How does a protein grip a surface where greasy side chains lie right beside charged ones? Covering the nonpolar patches is rewarding, but any charge covered along the way loses its water and needs a partner. Our target, a putative quinol monooxygenase from Pseudomonadota, poses this problem along a stretch of helix and its neighbouring loop and strand. Our binder is a nanobody.

The target's sequence is MSETALTALGVVRAKPGQERELGRRMAALLDPTRAEPGCIAYDLFQSTEDPAVWVLLERWRSAADLDAHVVTDHFAGFLARSDEVLDRPPDNFRLRRWPPDDLRVVS

The starting nanobody's sequence is QVQLQESGGGLVQAGGSLRLSCAASGSVSSSDQMGWYRQAPGKQREFVAISIGLFTWEAGSVKGRFTISRDNAKNTVYLQMNSLEPEDTAVYYCNVKKGSDEYWGQGTQVTVSA

Predicted structure:
């Protein structure tokens, strides 16, 4: 089995007053990240209920490709100044599709 | 100018734990990238973990078993390695990136016996 596509979810929270600036900086990551060979999808969302909350929904060709993304210059550049805009450390999740392909019918 | 010194490597049985340390001398700030890579015999160097600002990330192959942490007051990064497997046997290297400048330690050997 080749590497299965990986879904990742990033949830970040802006400092009070930095909501739009965090969004602007995260939006600047979209094009360079989508250009990475392993990036299948990279989509940014803002919570409609709490403007401080931003979510990245990501799909990667493999777990190794996600690891490669984390060490790119564009991502490291965002992180280097992120204390200016982030209220707390990001929450990150590696996700698998549910149900698994081998669990097709249970009813 | 940054010089890096790793410590904490050694021989351990499978299932055991080790804690690696890497002290940086010179000017390193919390916004500089510090991390760990490893190289097993006959393989290319691979990413293990990174710490930069508020962000930490462990490679998928070690997530849940290895944890990176950092003490900015001491300019030191740590790698807590739990549930070690023979496949974790490698030379572990500390890495610091300051802008375009990149620094590497000499490495510390970790050997995990079956």
């Amino acid at each position: 089995m080749s590497e299965t596509a990986l879904t990742a979810l990033g949830v970040v929270r802006a400092k009070p007053g930095q909501e739009r600036e965090l969004g602007r900086r995260m939006a600047a990551l979209l094009d360079p990240t989508r250009a990475e060979p392993g990036c299948i999808a990279y989509d940014l969302f803002q919570s409609t209920e709490d403007p401080a909350v931003w979510v990245l929904l990501e799909r990667w060709r493999s777990a190794a490709d996600l690891d490669a993304h984390v060490v790119t210059d564009h991502f490291a550049g965002f992180l280097a100044r992120s204390d200016e805009v982030l209220d707390r450390p990001p929450d990150n999740f590696r996700l698998r599709r549910w149900p698994p392909d081998d669990l097709r019918v249970v009813s | 100018q940054v010089q890096l010194q790793e410590s904490g490597g050694g021989l351990v049985q499978a299932g055991g734990s080790l804690r690696l340390s890497c002290a940086a001398s010179g000017s390193v700030s919390s916004s500089d990238q510090m991390g760990w890579y490893r190289q097993a015999p006959g393989k290319q160097r691979e990413f293990v973990a990174i710490s930069i600002g508020l962000f930490t990330w462990e490679a998928g192959s070690v997530k849940g078993r290895f944890t990176i942490s950092r003490d900015n007051a001491k300019n030191t990064v740590y790698l807590q390695m739990n549930s070690l497997e023979p496949e974790d046997t490698a030379v572990y290297y500390c890495n610091v990136k300051k802008g375009s400048d990149e620094y590497w330690g000499q490495g510390t050997q970790v050997t995990v016996s079956a």

Every structure and every effect on binding here is a computed best guess, and none has been measured. Numbering runs sequentially along each chain, without an antibody scheme. Replacements are always in the nanobody, and each mutant is built from and compared with the best design so far, which we call the reference.

Would a mutant with Phe55→Met and Ala59→His, both in CDR2, be a stronger or a weaker candidate? Far weaker, the prediction says. In the reference, Phe55 rests against the target's Val70, Phe75 and Leu79, while Ala59 only grazes its Asp67 and Arg94. The mutant cannot be placed reliably on the target. Flexible methionine may be a poor substitute for a ring, or histidine may not fit, but we cannot separate the two.

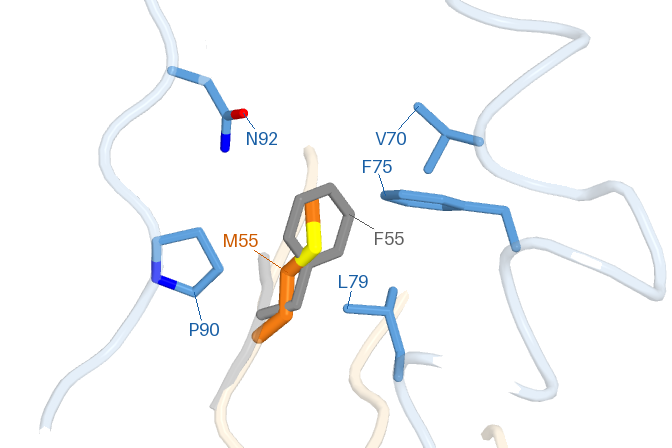
Phe55→Met near the target's Val70, Phe75 and Leu79, with the old side chain gray, the new one orange and target residues blue. Throughout, dashed lines are the polar contacts of just the one model drawn; the discussion ignores those that don't recur across predictions.

Does binding rise with Ile50→Lys and Ala59→Val in CDR2? No, it is predicted to fall. Ile50 brushes the target's Val70 and Val71; lysine leans on Val71, and Val59 meets the target's Asp67. Meanwhile the backbone of framework Gly60 loses its hydrogen bond to Asp67. A charge beside nonpolar valines could be costly, though either replacement may be responsible.

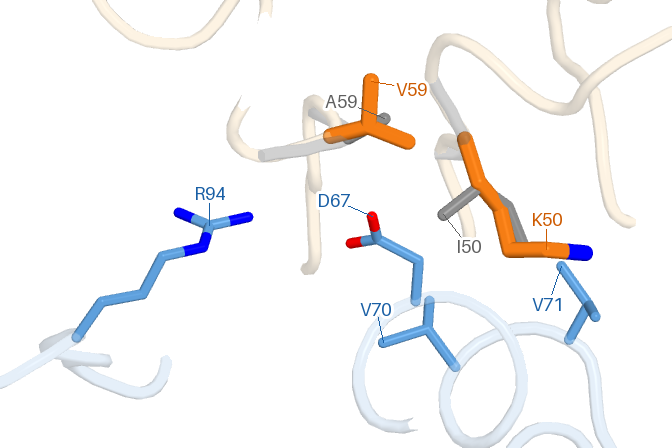
Ile50→Lys and Ala59→Val with the target's Asp67, Val70, Val71 and Arg94.

Suppose we need a binder at least as good as the reference: does Ser31→Asn in CDR1, together with Ala59→Ile, clear that bar? Yes, and it is predicted to surpass it. Asn31 keeps serine's contact with the target's Ala80, and its longer amide side chain adds a hydrogen bond to Asp83. Ile59 settles against the target's Asp67, and Ile50 now sits firmly on Val70 and Val71. The nanobody's Lys63 escapes a close approach to the like-charged Arg94, although its Lys97 gives up a salt bridge to Asp73. The credit belongs to the pair, and both carry into the new reference.

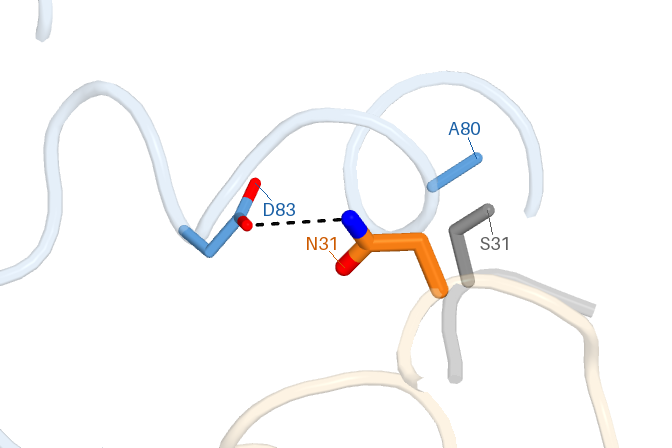
Ser31→Asn beside the target's Ala80 and Asp83.

Would Ser30→Arg, in CDR1, outcompete this reference for the target? Yes, by prediction it plausibly would. Ser30 has no lasting contact, whereas arginine just reaches the target's Asp83. The touch is light, and Asn31 eases off the target's Ala80, so the gain may come from attraction between opposite charges. Arg30 joins the reference.

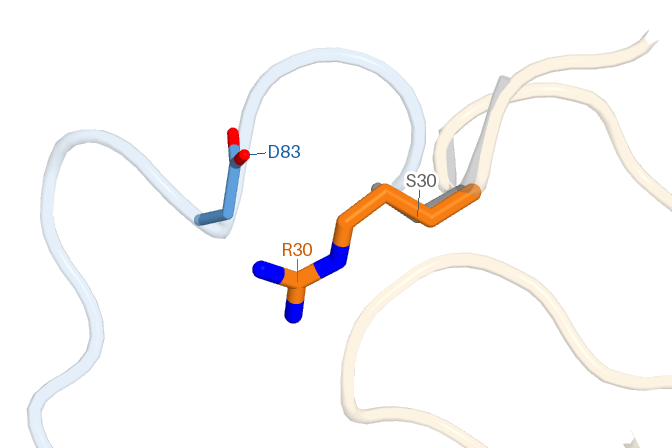
Ser30→Arg near the target's Asp83.

Would Phe55→Asn be preferred for engaging the target? No, the reference is predicted to bind far better. A small polar amide replaces the ring that covers the target's Val70, Phe75 and Leu79, and no dependable bound arrangement emerges. With only one replacement, we can now infer that this nonpolar patch is central to the grip.

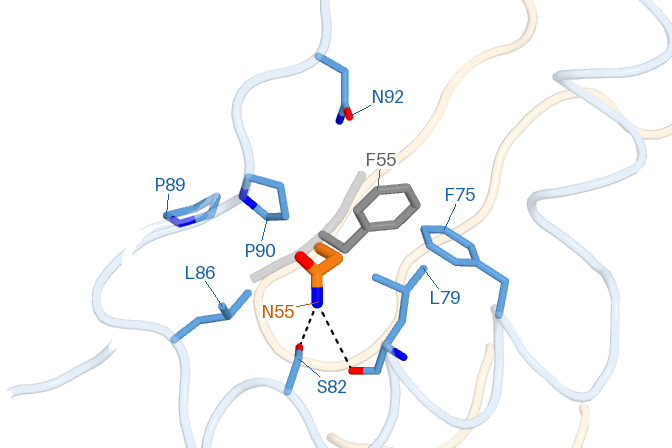
Phe55→Asn with the target's Phe75, Leu79, Pro89 and Pro90 among the surrounding residues.

Is Phe55→Thr a stronger or a weaker candidate? Much weaker, the model suggests. Threonine keeps the contact with the target's Leu79 but misses Val70 and Phe75. The nanobody's Asn31, Ile52 and Leu54 all pick up contacts, yet these apparently cannot make up for the missing aromatic ring.

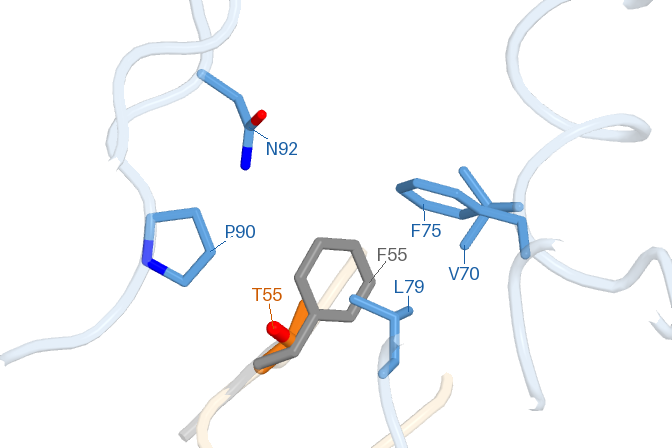
Phe55→Thr facing the target's Val70, Phe75 and Leu79.

Does binding improve after Ile50→Pro? No, the computed binding drops steeply. Isoleucine spans the target's Val70 and Val71, while proline reaches only Val71, and the nanobody's Lys63 again comes close to the target's positive Arg94. Proline also lacks a backbone NH and restricts the chain, so it may distort the start of CDR2.

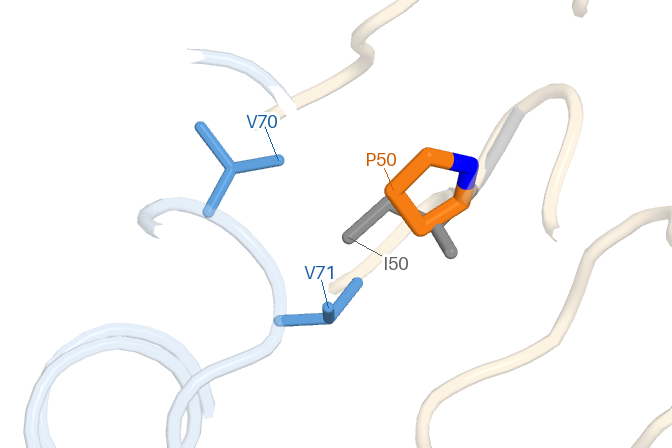
Ile50→Pro beside the target's Val70 and Val71.

Does Gly53→Ala, in CDR2, at least match the reference? Yes, and the prediction puts it ahead. Glycine makes no consistent contact; alanine lightly touches the target's Leu79, Ser82 and Asp83, and framework Phe47 gains a contact with Val70. The methyl group may fill a small gap or steady the loop by limiting its backbone freedom. We carry Ala53 forward.

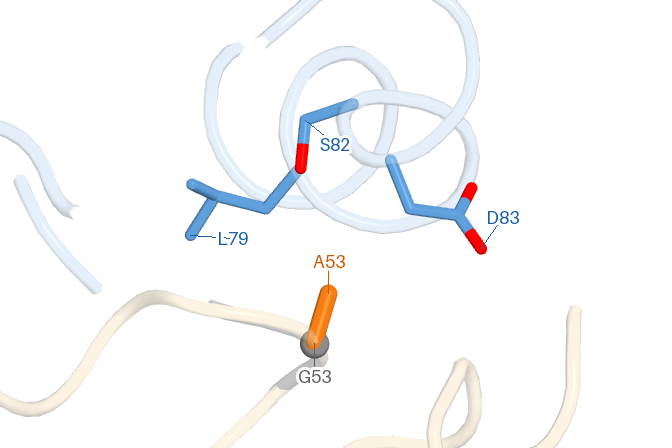
Gly53→Ala near the target's Leu79, Ser82 and Asp83.

Would Thr56→Asn outcompete the reference? Plausibly not; in the model they look evenly matched. Although position 56 lies in the middle of CDR2, neither side chain keeps contact with the target, so exchanging one small polar group for another presumably changes little. Thr56 stays.

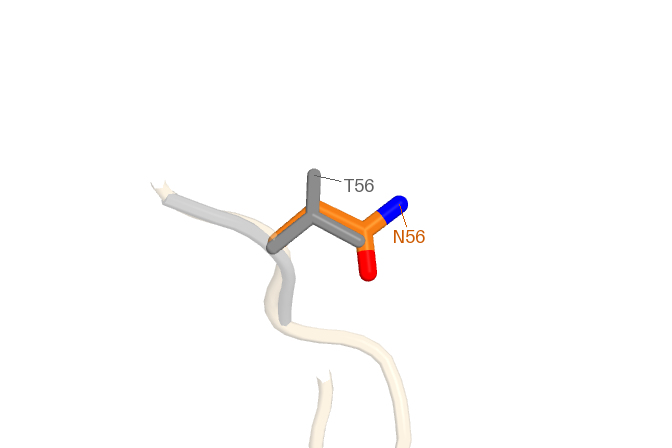
Thr56→Asn, with no target residue close enough to be drawn.

Would a mutant with Ile52→Leu and Ile59→Leu, both in CDR2, be preferred? No, predicted binding strongly favors the reference. Leu52 keeps isoleucine's contacts with the target's Leu79 and Ala80 and adds Ala76, while Leu59 still meets Asp67. The contacts do not explain the loss. Moving a side chain's branch point changes its shape and backbone preferences, which might matter at either position.

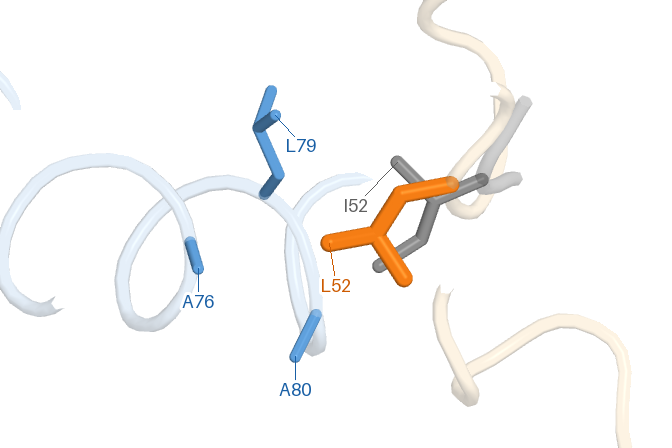
Ile52→Leu against the target's Ala76, Leu79 and Ala80.

Do Asn31→Thr and Ile50→Val make a stronger or a weaker candidate? Weaker, going by the prediction. Asn31 by now only skims the target's Ala80 and Asp83, and threonine rests on Ala80 alone. Valine, a carbon shorter than isoleucine, leaves the target's Val71 and scarcely reaches Val70. The nanobody also loses the Phe47 contact with Val70 and the Gly60 hydrogen bond to Asp67. The fit seems looser, though we cannot assign that to one replacement.

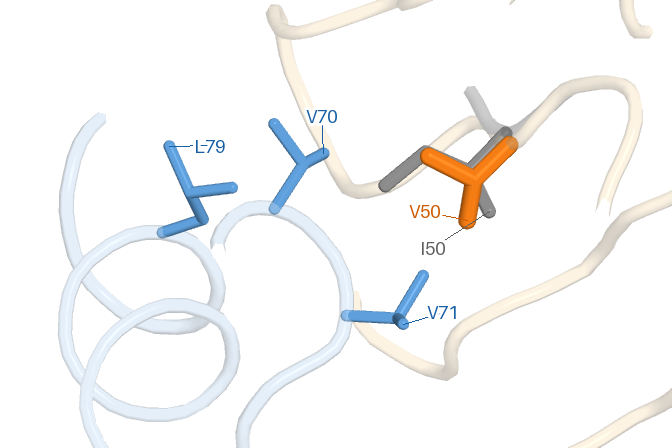
Ile50→Val with the target's Val70, Val71 and Leu79.

Does binding rise after Ile59→Tyr? No, it is expected to fall sharply. Isoleucine lies against the target's Asp67, but with tyrosine the model finds no convincing placement for the nanobody. A large, rigid ring may not fit here, beside the backbone hydrogen bonds that the nanobody's Glu58 and Gly60 make to the target.

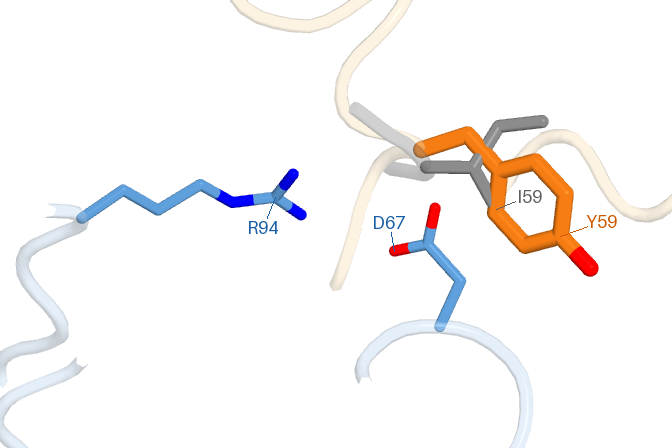
Ile59→Tyr near the target's Asp67 and Arg94.

Does Asn31→Ser, restoring the starting residue, meet the bar set by the reference? No, it is predicted to fall far short. Serine sits closer against the target's Ala80 but loses the touch on Asp83, and the nanobody's Phe47 leaves Val70. This single replacement shows that Asn31 matters in the current design, although such modest contact changes hardly explain the size of the loss.

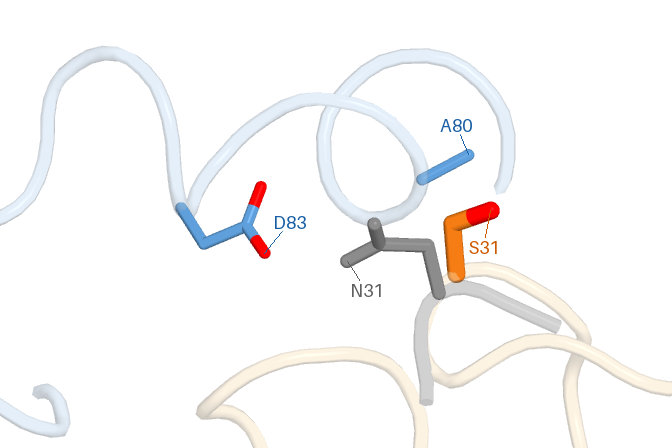
Asn31→Ser beside the target's Ala80 and Asp83.

Would Trp57→Phe, in CDR2, outcompete the reference? No, the model has it losing by a wide margin. Tryptophan contacts the target's Leu66, Val70, Asn92 and Arg94 and hydrogen-bonds to Asp67. Phenylalanine, smaller and without a ring NH, merely lies against Asp67 and Val70. The nanobody's Phe47 also slips off Asp67, and its Ile50 off Val71. The position seems to need the indole's breadth, its hydrogen bond, or both.

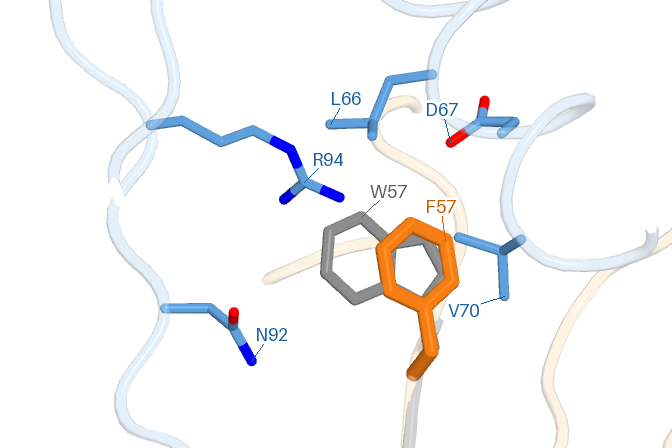
Trp57→Phe among the target's Leu66, Asp67, Val70, Asn92 and Arg94.

Would Ile59→His be preferred over the reference? No, the reference is computed to bind far better. Histidine touches the target's Asp67 as isoleucine does, but gains no hydrogen bond to it, and the nanobody's Phe47 loses Val70. As with tyrosine, a flat ring may be the wrong shape. Histidine here could therefore have contributed to the loss in our first mutant.

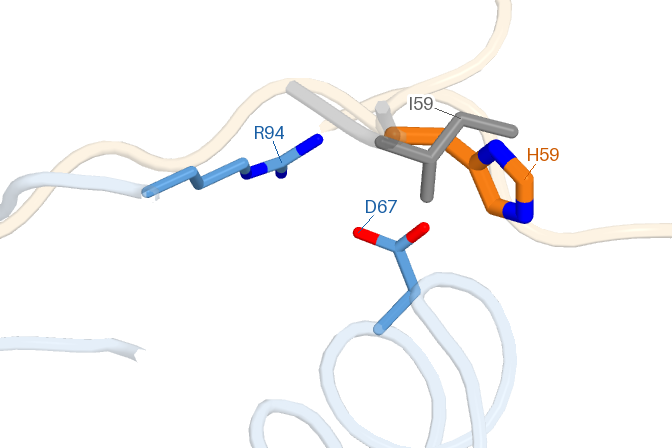
Ile59→His near the target's Asp67 and Arg94.

Is a mutant with Asn31→Gly and Ile52→Leu stronger or weaker? Weaker, the calculation suggests. Glycine keeps only a faint touch on the target's Ala80 and none on Asp83, while Leu52 again adds Ala76 to its contacts with Leu79 and Ala80. The nanobody's Leu54 gains Asp83 as its Phe47 loses Val70. Removing the amide is a plausible cause, but Leu52 is not tested alone, so its share is unknown.

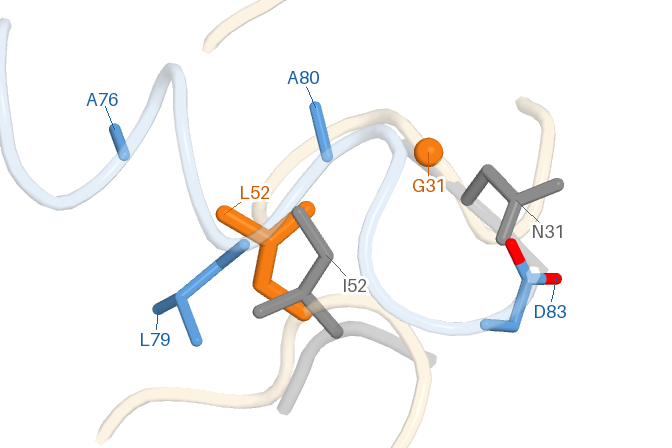
Ile52→Leu and Asn31→Gly with the target's Ala76, Leu79, Ala80 and Asp83.

Does binding go up after Asn31→Glu? No, it goes down in the prediction. Glutamate makes firmer contact than asparagine with the target's Ala80, and the nanobody's Leu54 gains Asp83. But the new carboxylate sits close to that same negative Asp83, and repulsion probably outweighs the extra contact.

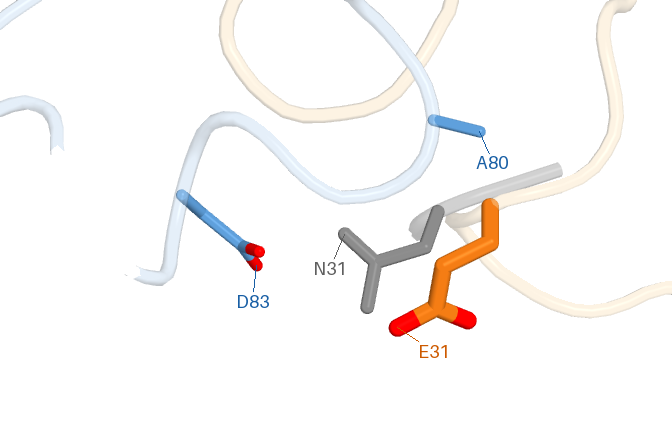
Asn31→Glu beside the target's Ala80 and Asp83.

The best design overall therefore carries Ser30→Arg, Ser31→Asn, Gly53→Ala and Ala59→Ile. It is predicted to bind far better than the starting nanobody, with a confidently modelled interface in which Arg30 forms a salt bridge to the target's Asp83.

Its sequence is QVQLQESGGGLVQAGGSLRLSCAASGSVSRNDQMGWYRQAPGKQREFVAISIALFTWEIGSVKGRFTISRDNAKNTVYLQMNSLEPEDTAVYYCNVKKGSDEYWGQGTQVTVSA

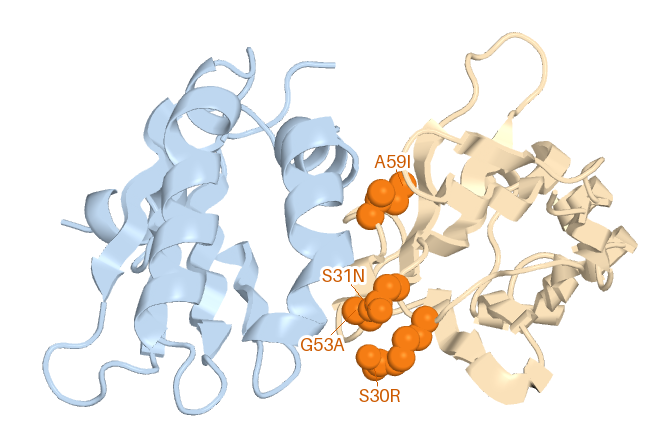
The final complex, with the target pale blue, the nanobody pale orange and the side chains that differ from the start as orange spheres.

So what does this target want from a binder? The predictions favor an aromatic core in CDR2, with Phe55 on the target's Val70, Phe75, Leu79 and Pro90, and Trp57 providing a broad ring and a hydrogen bond to Asp67. Around that core they favor snug nonpolar side chains: isoleucine at 50 over the target's Val70 and Val71, isoleucine at 59 against Asp67, and alanine at 53. The nanobody's Phe47, Ile52 and Leu54 extend this surface, while the backbones of Glu58 and Gly60 hydrogen-bond to the target's Arg94 and Asp67. In CDR1, near the target's Asp83, they favor a positive charge at 30 and a neutral amide at 31.

The predictions argue against small polar residues at the nanobody's position 55, a smaller ring at 57, proline at 50, rings at 59, and serine or a negative charge at 31. Lysine or valine at 50 and leucine at 52 or 59 are suspect too, although they appear only alongside other replacements.